Nanobody variants against a BrnT family toxin

The starting design is a 118-residue nanobody that lies across strands of its target, a BrnT family toxin, using its three CDR loops and part of its framework.

Target sequence: MQIEFDPDKEATNLAKHKISLRRASELTTLHVEPDVRFAYGEARYRAWGTIDGRAYCLVFTARGGRTRVISLRRAHQKEMDRYVPETPRL

Starting design: QVQLVESGGGLVQAGGSLRLSCAASGFTSNTLMVAWFRRAPGKEREFVAAIILSSGKTFYTDSVKGRFTISRDHAKNTVSLQMNSLRPEDTAVYYCATTGRKGLDFYWGQGTRVTVSA

The two are predicted to dock like this:
């Protein structure tokens, strides 16, 4: 399991969300779908899941068969209910 | 590991149809999404279509909307891509891919070639 990320994205994510992008490898994914919100040069994907029992949303891309992590942030319960069909009740 | 085998590629004239299939020896409870990607000569792999296994929700890149349909056959444990109204620009090697509950990696098949002649 190999992940990669841009050092500038890592620094931004740490400053904004207080979590390192390298923790993306710890996500237990509950739902994933293509991110169709914007026209990108390459496809992006959103994953919702948990790290240490807390909800997160991860954005990544699969360019050239490689996974690049773009952002990782906390997800609110309403967001989990909307996107995760079998959202755990905590 | 999931083993993915694509089939159904071939040569077809523009305006024609092909149906691609992806068989996994075990789409499991850990398999969340199955997707089709394609790679044209000299280009990177690009997203084509995806299906979310739990809900059946589908996604398509704009250039194939209305022409391609992704679907799942629970009895055969396969995911298919029906490709209609094919155009020469659809010429590519088509890959089936999955992603699951652990990690962020896509697991890829070997690909099946589709050639659309004018």
């Amino acid at each position: 399991m190999q992940i990669e990320f841009d050092p500038d994205k890592e620094a931004t994510n740490l400053a904004k969300h207080k979590i390192s992008l390298r923790r993306a490898s710890e996500l237990t994914t509950l739902h994933v779908e293509p991110d169709v919100r914007f026209a990108y040069g390459e496809a992006r994907y959103r994953a919702w899941g948990t790290i240490d029992g807390r909800a997160y949303c991860l954005v990544f891309t699969a360019r050239g068969g490689r996974t690049r992590v773009i952002s990782l942030r906390r997800a609110h319960q309403k967001e989990m209910d909307r996107y995760v069909p079998e959202t755990p009740r905590l | 590991q999931v083993q993915l085998v694509e089939s159904g590629g071939g040569l077809v004239q523009a305006g024609g149809s092909l149906r691609l299939s992806c068989a996994a020896s075990g789409f499991t409870s850990n398999t969340l999404m199955v997707a089709w990607f394609r790679r044209a000569p000299g280009k990177e792999r690009e997203f084509v279509a995806a299906i979310i296994l739990s809900s059946g929700k589908t996604f398509y890149t704009d250039s194939v909307k209305g022409r391609f349909t992704i679907s799942r056959d629970h009895a055969k444990n396969t995911v298919s891509l029906q490709m209609n109204s094919l155009r020469p620009e659809d010429t590519a090697v088509y890959y089936c891919a999955t992603t699951g509950r652990k990690g962020l990696d896509f697991y890829w098949g070997q690909g099946t070639r589709v050639t659309v002649s004018a």

Numbering runs sequentially along each chain, without an antibody scheme. The binder's Met33, Phe47 and Phe59 gather around target Pro34, and its Lys57 forms a salt bridge with target Glu33. In CDR3, Leu104 and Phe106 cover a hydrophobic patch around target Phe60.

All structures and binding outcomes here are computer predictions, not measurements. Each candidate is made from and compared with the baseline, the best design so far.

1. Q: What do Arg101Lys and Asp105Asn do in CDR3?

A: Predicted binding is essentially unchanged, and the start remains the baseline. Lys101 keeps the backbone-to-backbone hydrogen bond with target Thr29, which needs no arginine side chain, while Asn105 rests against target Met1 as aspartate does.

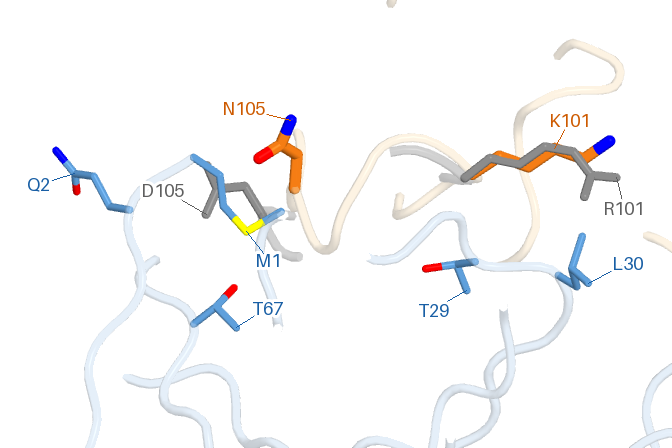
Arg101Lys and Asp105Asn, with old side chains gray, new ones orange and target residues, including Met1 and Thr29, blue. Dashes in these pictures mark polar contacts in a single prediction; the text counts only contacts that most of the models share.

2. Q: How do Lys102Phe and Gly103Pro in CDR3 fare?

A: They bring a large predicted gain and enter the baseline. Lys102 only grazes target Leu27, whereas Phe102 lies against target Glu26 and Leu27. Pro103 gives up glycine's faint contacts but may stiffen the loop, and hydrogen bonding to target Thr67 shifts from binder Leu104 to Asp105 and Phe106. Neither change can be credited alone.

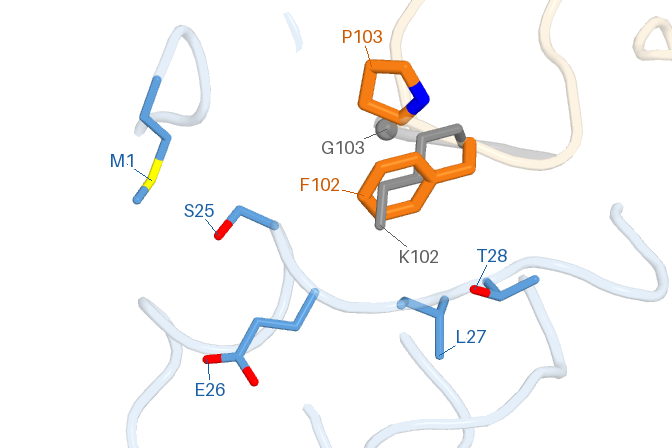
Lys102Phe and Gly103Pro beside target Glu26 and Leu27.

3. Q: What follows from Arg101Met and Phe106Asn in CDR3?

A: Computed binding goes down sharply, and the candidate cannot be placed reliably. In the baseline, Arg101 bonds to target Thr29 through its backbone, and Phe106 covers target Tyr45, Phe60 and Ala62. A small polar asparagine probably suits that patch poorly.

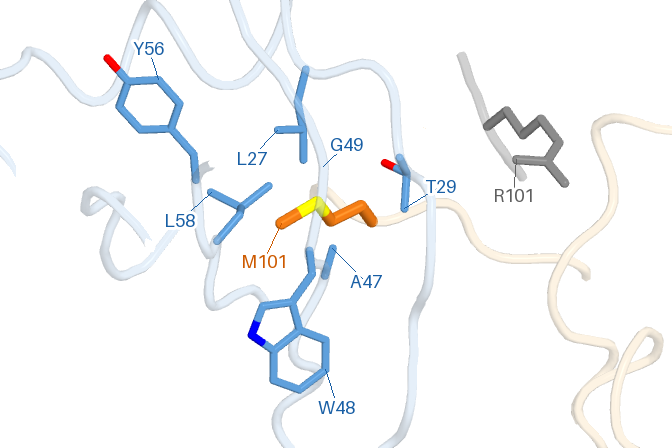
Arg101Met overlaid on the baseline pose, near target Leu27 and Thr29.

4. Q: Where does Phe59Pro in CDR2 rank when paired with Phe102Tyr in CDR3?

A: The pair ranks far lower. Phe59 spans target Glu33, Pro34 and Val36, but proline reaches only Pro34. Tyr102 preserves the contacts with target Glu26 and Leu27, so the missing ring at binder position 59 is the likelier cause.

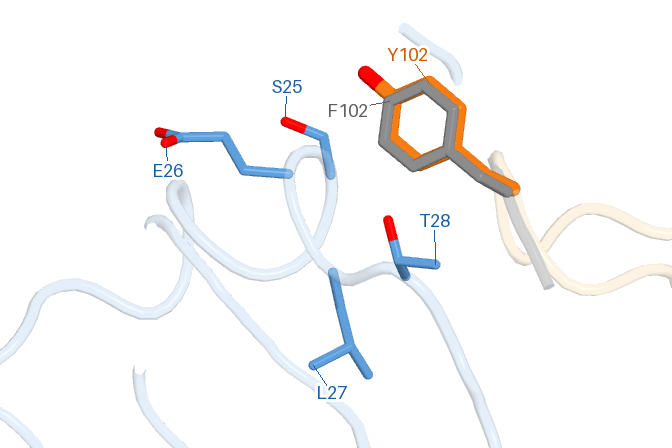
Phe102Tyr beside target Glu26 and Leu27.

5. Q: What happens with Phe102His and Pro103Gly in CDR3?

A: Predicted binding is greatly reduced. His102 loses phenylalanine's hold on target Glu26 and Leu27, while Gly103 merely brushes target Leu27 and Thr29. The backbone bond to target Thr67 moves back from binder Phe106 to Leu104, suggesting that glycine relaxes a loop shape set by proline.

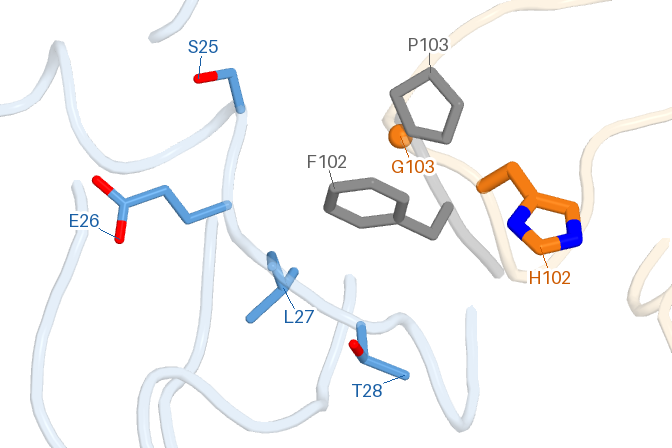
Phe102His and Pro103Gly near target Ser25 through Thr28.

6. Q: How do Ile52Met and Leu53Arg in CDR2 compare with the baseline?

A: The candidate is inferior by the score. Ile52 sits against target His31 and Glu33, whereas methionine only skims that strand. Binder position 53 makes no lasting contact either way, so the loss may reflect the closer fit of branched isoleucine.

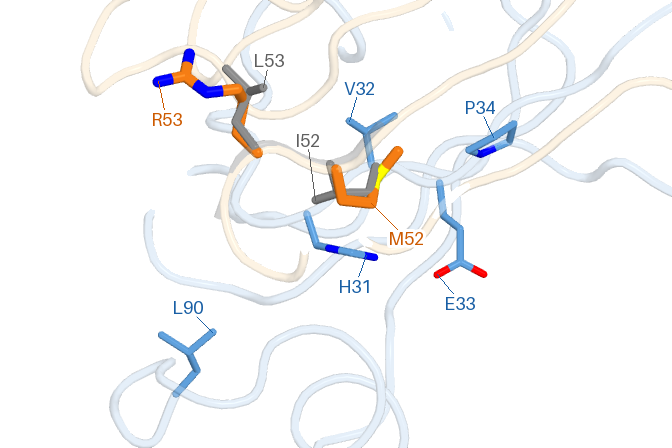
Ile52Met and Leu53Arg near target His31 through Pro34.

7. Q: What is the effect of Thr99Glu and Gly100Ile in CDR3?

A: The result is a large predicted loss, with no dependable pose. In the baseline, Thr99 meets target Val32 and Gly100 lightly touches target Thr29. Burying a charge or crowding the loop could each be responsible.

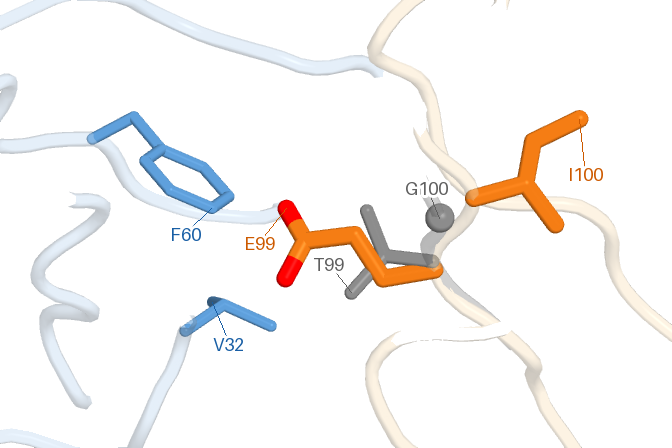
Thr99Glu and Gly100Ile overlaid on the baseline pose, near target Val32 and Phe60.

8. Q: What about Ser54Ile in CDR2 with Thr99Tyr in CDR3?

A: Predicted binding is improved, and this becomes the baseline. Unlike serine, Ile54 reaches target loop residues Thr87 and Pro88. Tyr99 keeps threonine's contact with target Val32 and adds Thr29 and Phe60. Both changes plausibly bury more nonpolar surface, although binder Phe102 slips away from target Glu26 and Leu27.

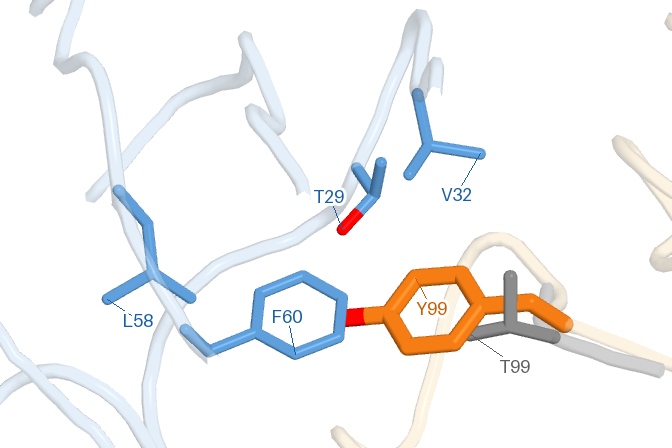
Thr99Tyr among target Thr29, Val32 and Phe60.

9. Q: Where do Tyr99Ser and Arg101Ser in CDR3 place the design?

A: It ranks lower. Ser99 scarcely reaches target Val32 and loses the ring's contacts with Thr29 and Phe60. Ser101 keeps and extends the hydrogen bonding to target Thr29, which points to the missing tyrosine as the cost.

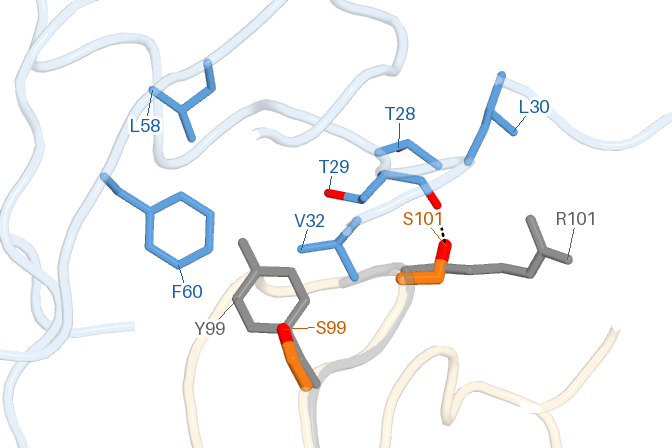
Tyr99Ser and Arg101Ser near target Thr29, Val32 and Phe60.

10. Q: What comes of Tyr99Met and Leu104Thr in CDR3?

A: Computed binding goes down steeply. Met99 still meets target Val32 and Phe60, but Thr104 abandons leucine's site on target Ala24, Leu58 and Thr67. Threonine is probably too short and polar for it, though the methionine may also contribute.

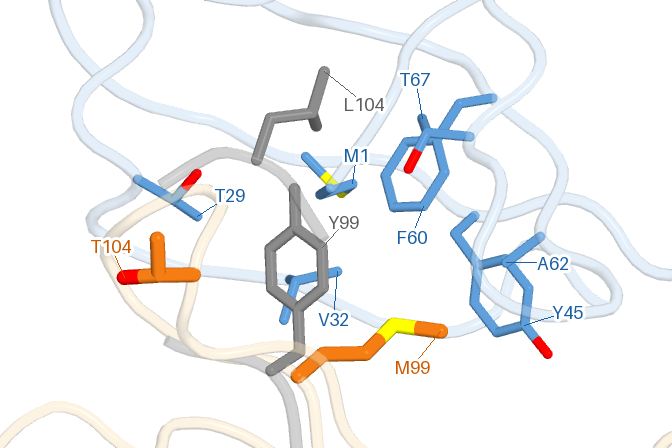
Tyr99Met and Leu104Thr near target Val32, Phe60 and Thr67.

11. Q: How does the design respond to Ile54Thr and Phe59Met in CDR2?

A: It is far inferior by the score. Thr54 lets go of target Thr87 and Pro88, and Met59 keeps target Pro34 while losing Glu33 and Val36. Both changes thin the packing, so their shares cannot be separated.

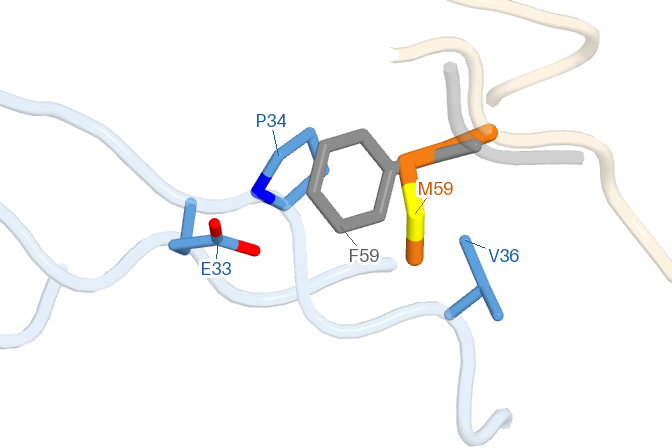
Phe59Met beside target Glu33, Pro34 and Val36.

12. Q: What do Ile54Trp in CDR2 and Leu104Glu in CDR3 produce?

A: They produce a large predicted loss. Trp54 trades target Thr87 and Pro88 for Pro85 and a hydrogen bond to His31. Glu104 makes none of leucine's contacts, consistent with a charge being unwelcome beside target Ala24 and Leu58.

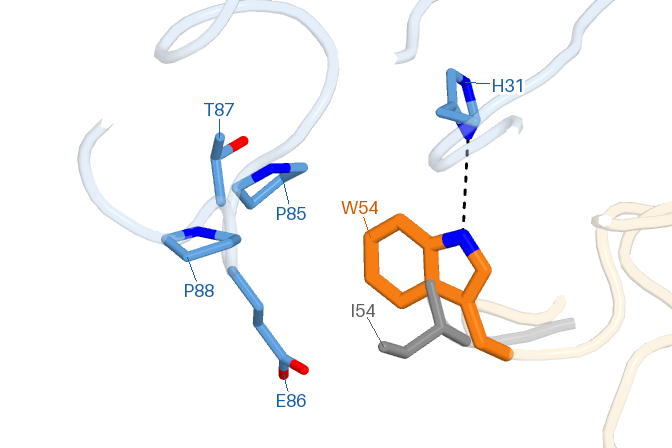
Ile54Trp near target His31, Pro85 and Pro88.

13. Q: How does Leu32Ile in CDR1 fare with Phe106Gly in CDR3?

A: Predicted binding is reduced. Ile32 adds target Leu30 and His31 to leucine's contacts, but Gly106 has no side chain to cover target Tyr45 and Ala62. Binder Tyr99 also loses target Thr29 and Val32, suggesting that CDR3 rearranges.

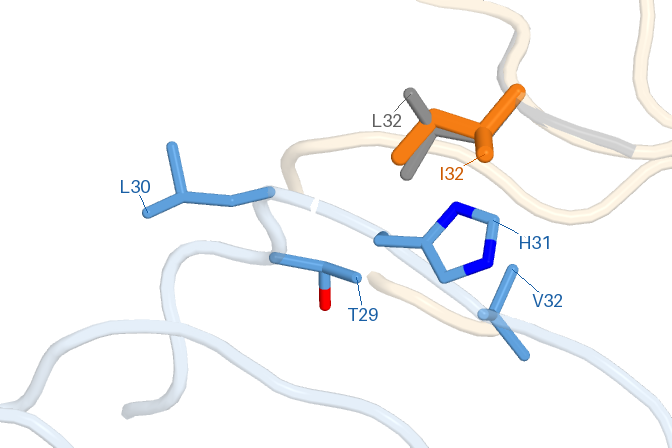
Leu32Ile along target Thr29 through Val32.

14. Q: What results from Tyr99Phe and Phe102Tyr in CDR3?

A: The candidate ranks about level, so the baseline stays. Phe99 meets target Thr29, Val32 and Phe60 just as tyrosine does, implying that the ring matters more than the hydroxyl. Either residue at binder position 102 only brushes target Ser25 and Leu27.

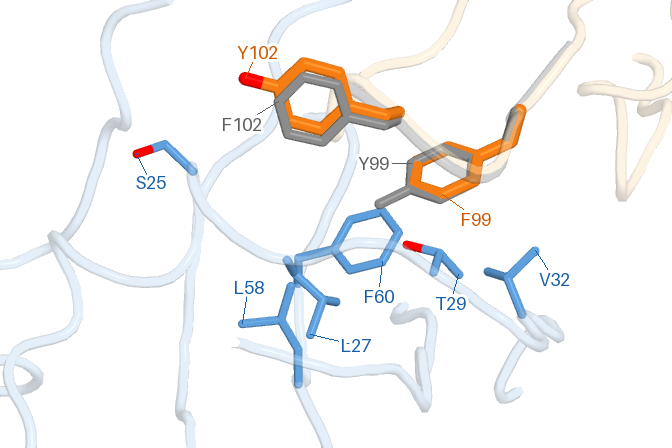
Tyr99Phe and Phe102Tyr near target Leu27, Val32 and Phe60.

15. Q: What is the outcome of Asp105Ala and Phe106Leu in CDR3?

A: Computed binding goes down. Ala105 lacks aspartate's hydrogen bond to target Thr67, and Leu106 keeps target Ala62 but no longer reaches Tyr45. Either the lost bond or the lost aromatic contact could account for this.

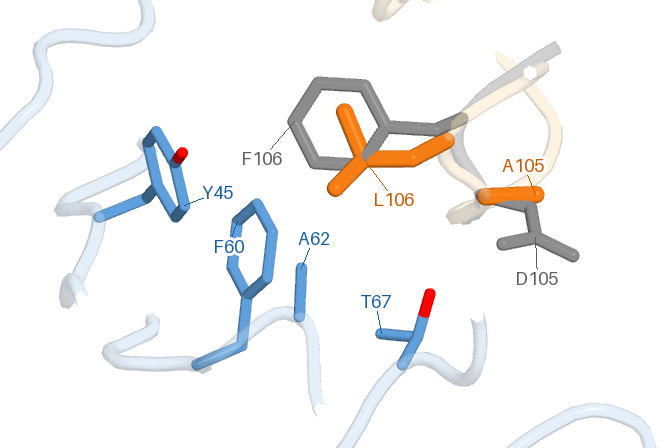
Asp105Ala and Phe106Leu near target Tyr45, Ala62 and Thr67.

16. Q: How do Tyr99Asp and Phe102Tyr in CDR3 rank?

A: They rank far lower, and no trustworthy pose emerges. Tyr102 is tolerated in candidate 14, so aspartate is the probable cause, putting a short, charged group where a ring covers target Val32 and Phe60.

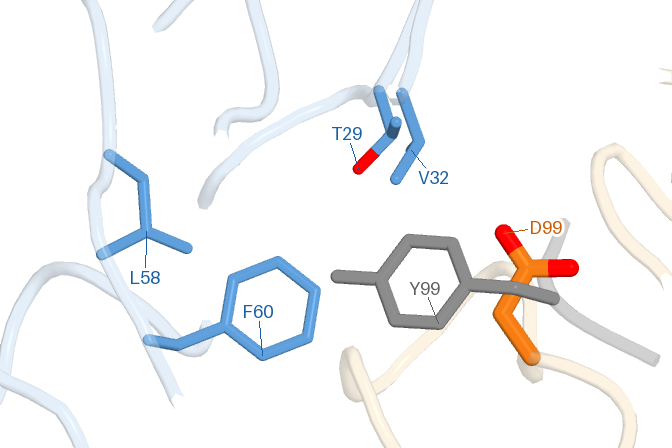
Tyr99Asp near target Thr29, Val32 and Phe60.

17. Q: What happens when Ile52Met in CDR2 accompanies Tyr99Glu in CDR3?

A: Predicted binding is greatly reduced, with a pose too uncertain to read contacts from. The changes replace isoleucine beside target His31 and Glu33 and the ring beside target Val32 and Phe60. The result fits candidates 7 and 16, which also carry an acid at position 99, though Met52 may add to the loss.

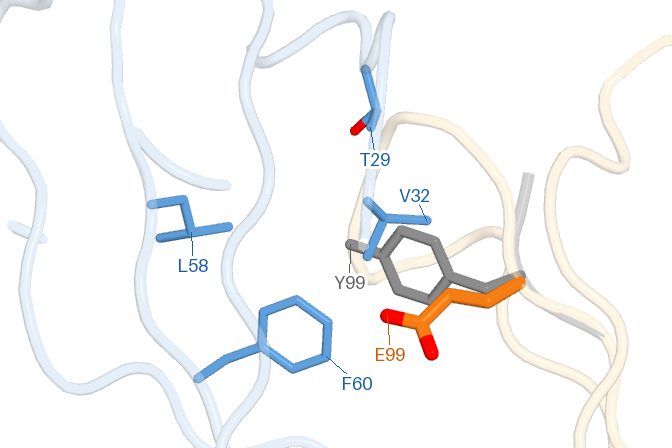
Tyr99Glu overlaid on the baseline pose, near target Val32 and Phe60.

The best design overall is candidate 8, which carries Ser54Ile, Thr99Tyr, Lys102Phe and Gly103Pro. It ranks far higher than the start, and its interface is predicted with confidence.

Final design: QVQLVESGGGLVQAGGSLRLSCAASGFTSNTLMVAWFRRAPGKEREFVAAIILISGKTFYTDSVKGRFTISRDHAKNTVSLQMNSLRPEDTAVYYCATYGRFPLDFYWGQGTRVTVSA

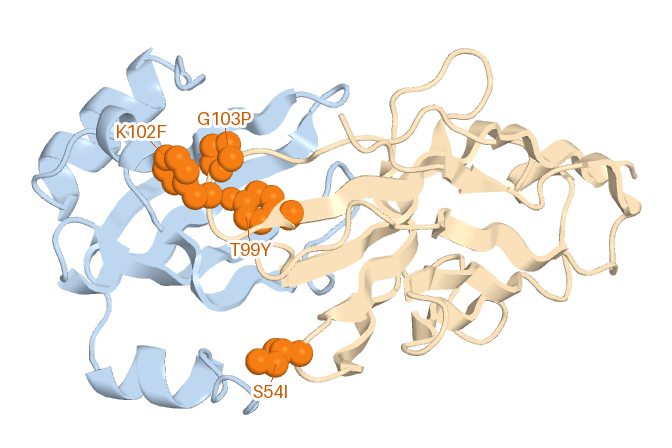
The final complex, with the target pale blue, the binder pale orange and side chains that differ from the start as orange spheres.

Against this target, the predictions favor broad hydrophobic cover of the exposed strands. In the binder's CDR3, that means tyrosine or phenylalanine at 99 over target Val32 and Phe60, leucine at 104 beside target Leu58, and phenylalanine at 106 against target Tyr45. Binder Phe102 and Pro103 are favored as a pair, perhaps for loop shape. In CDR2, the preference is for phenylalanine at 59 across target Pro34, with isoleucines at 52 and 54.

The best design also retains polar links from Asp105 to target Thr67 and from the backbone of 101 to target Thr29. Its Lys57 salt bridge and framework contacts persist, but no candidate tests them. Since every change comes paired with another, single-position preferences remain inferences. With that caution, the predictions argue against acids at binder position 99, polar or charged replacements at 104, and removal of the rings at 59 and 106.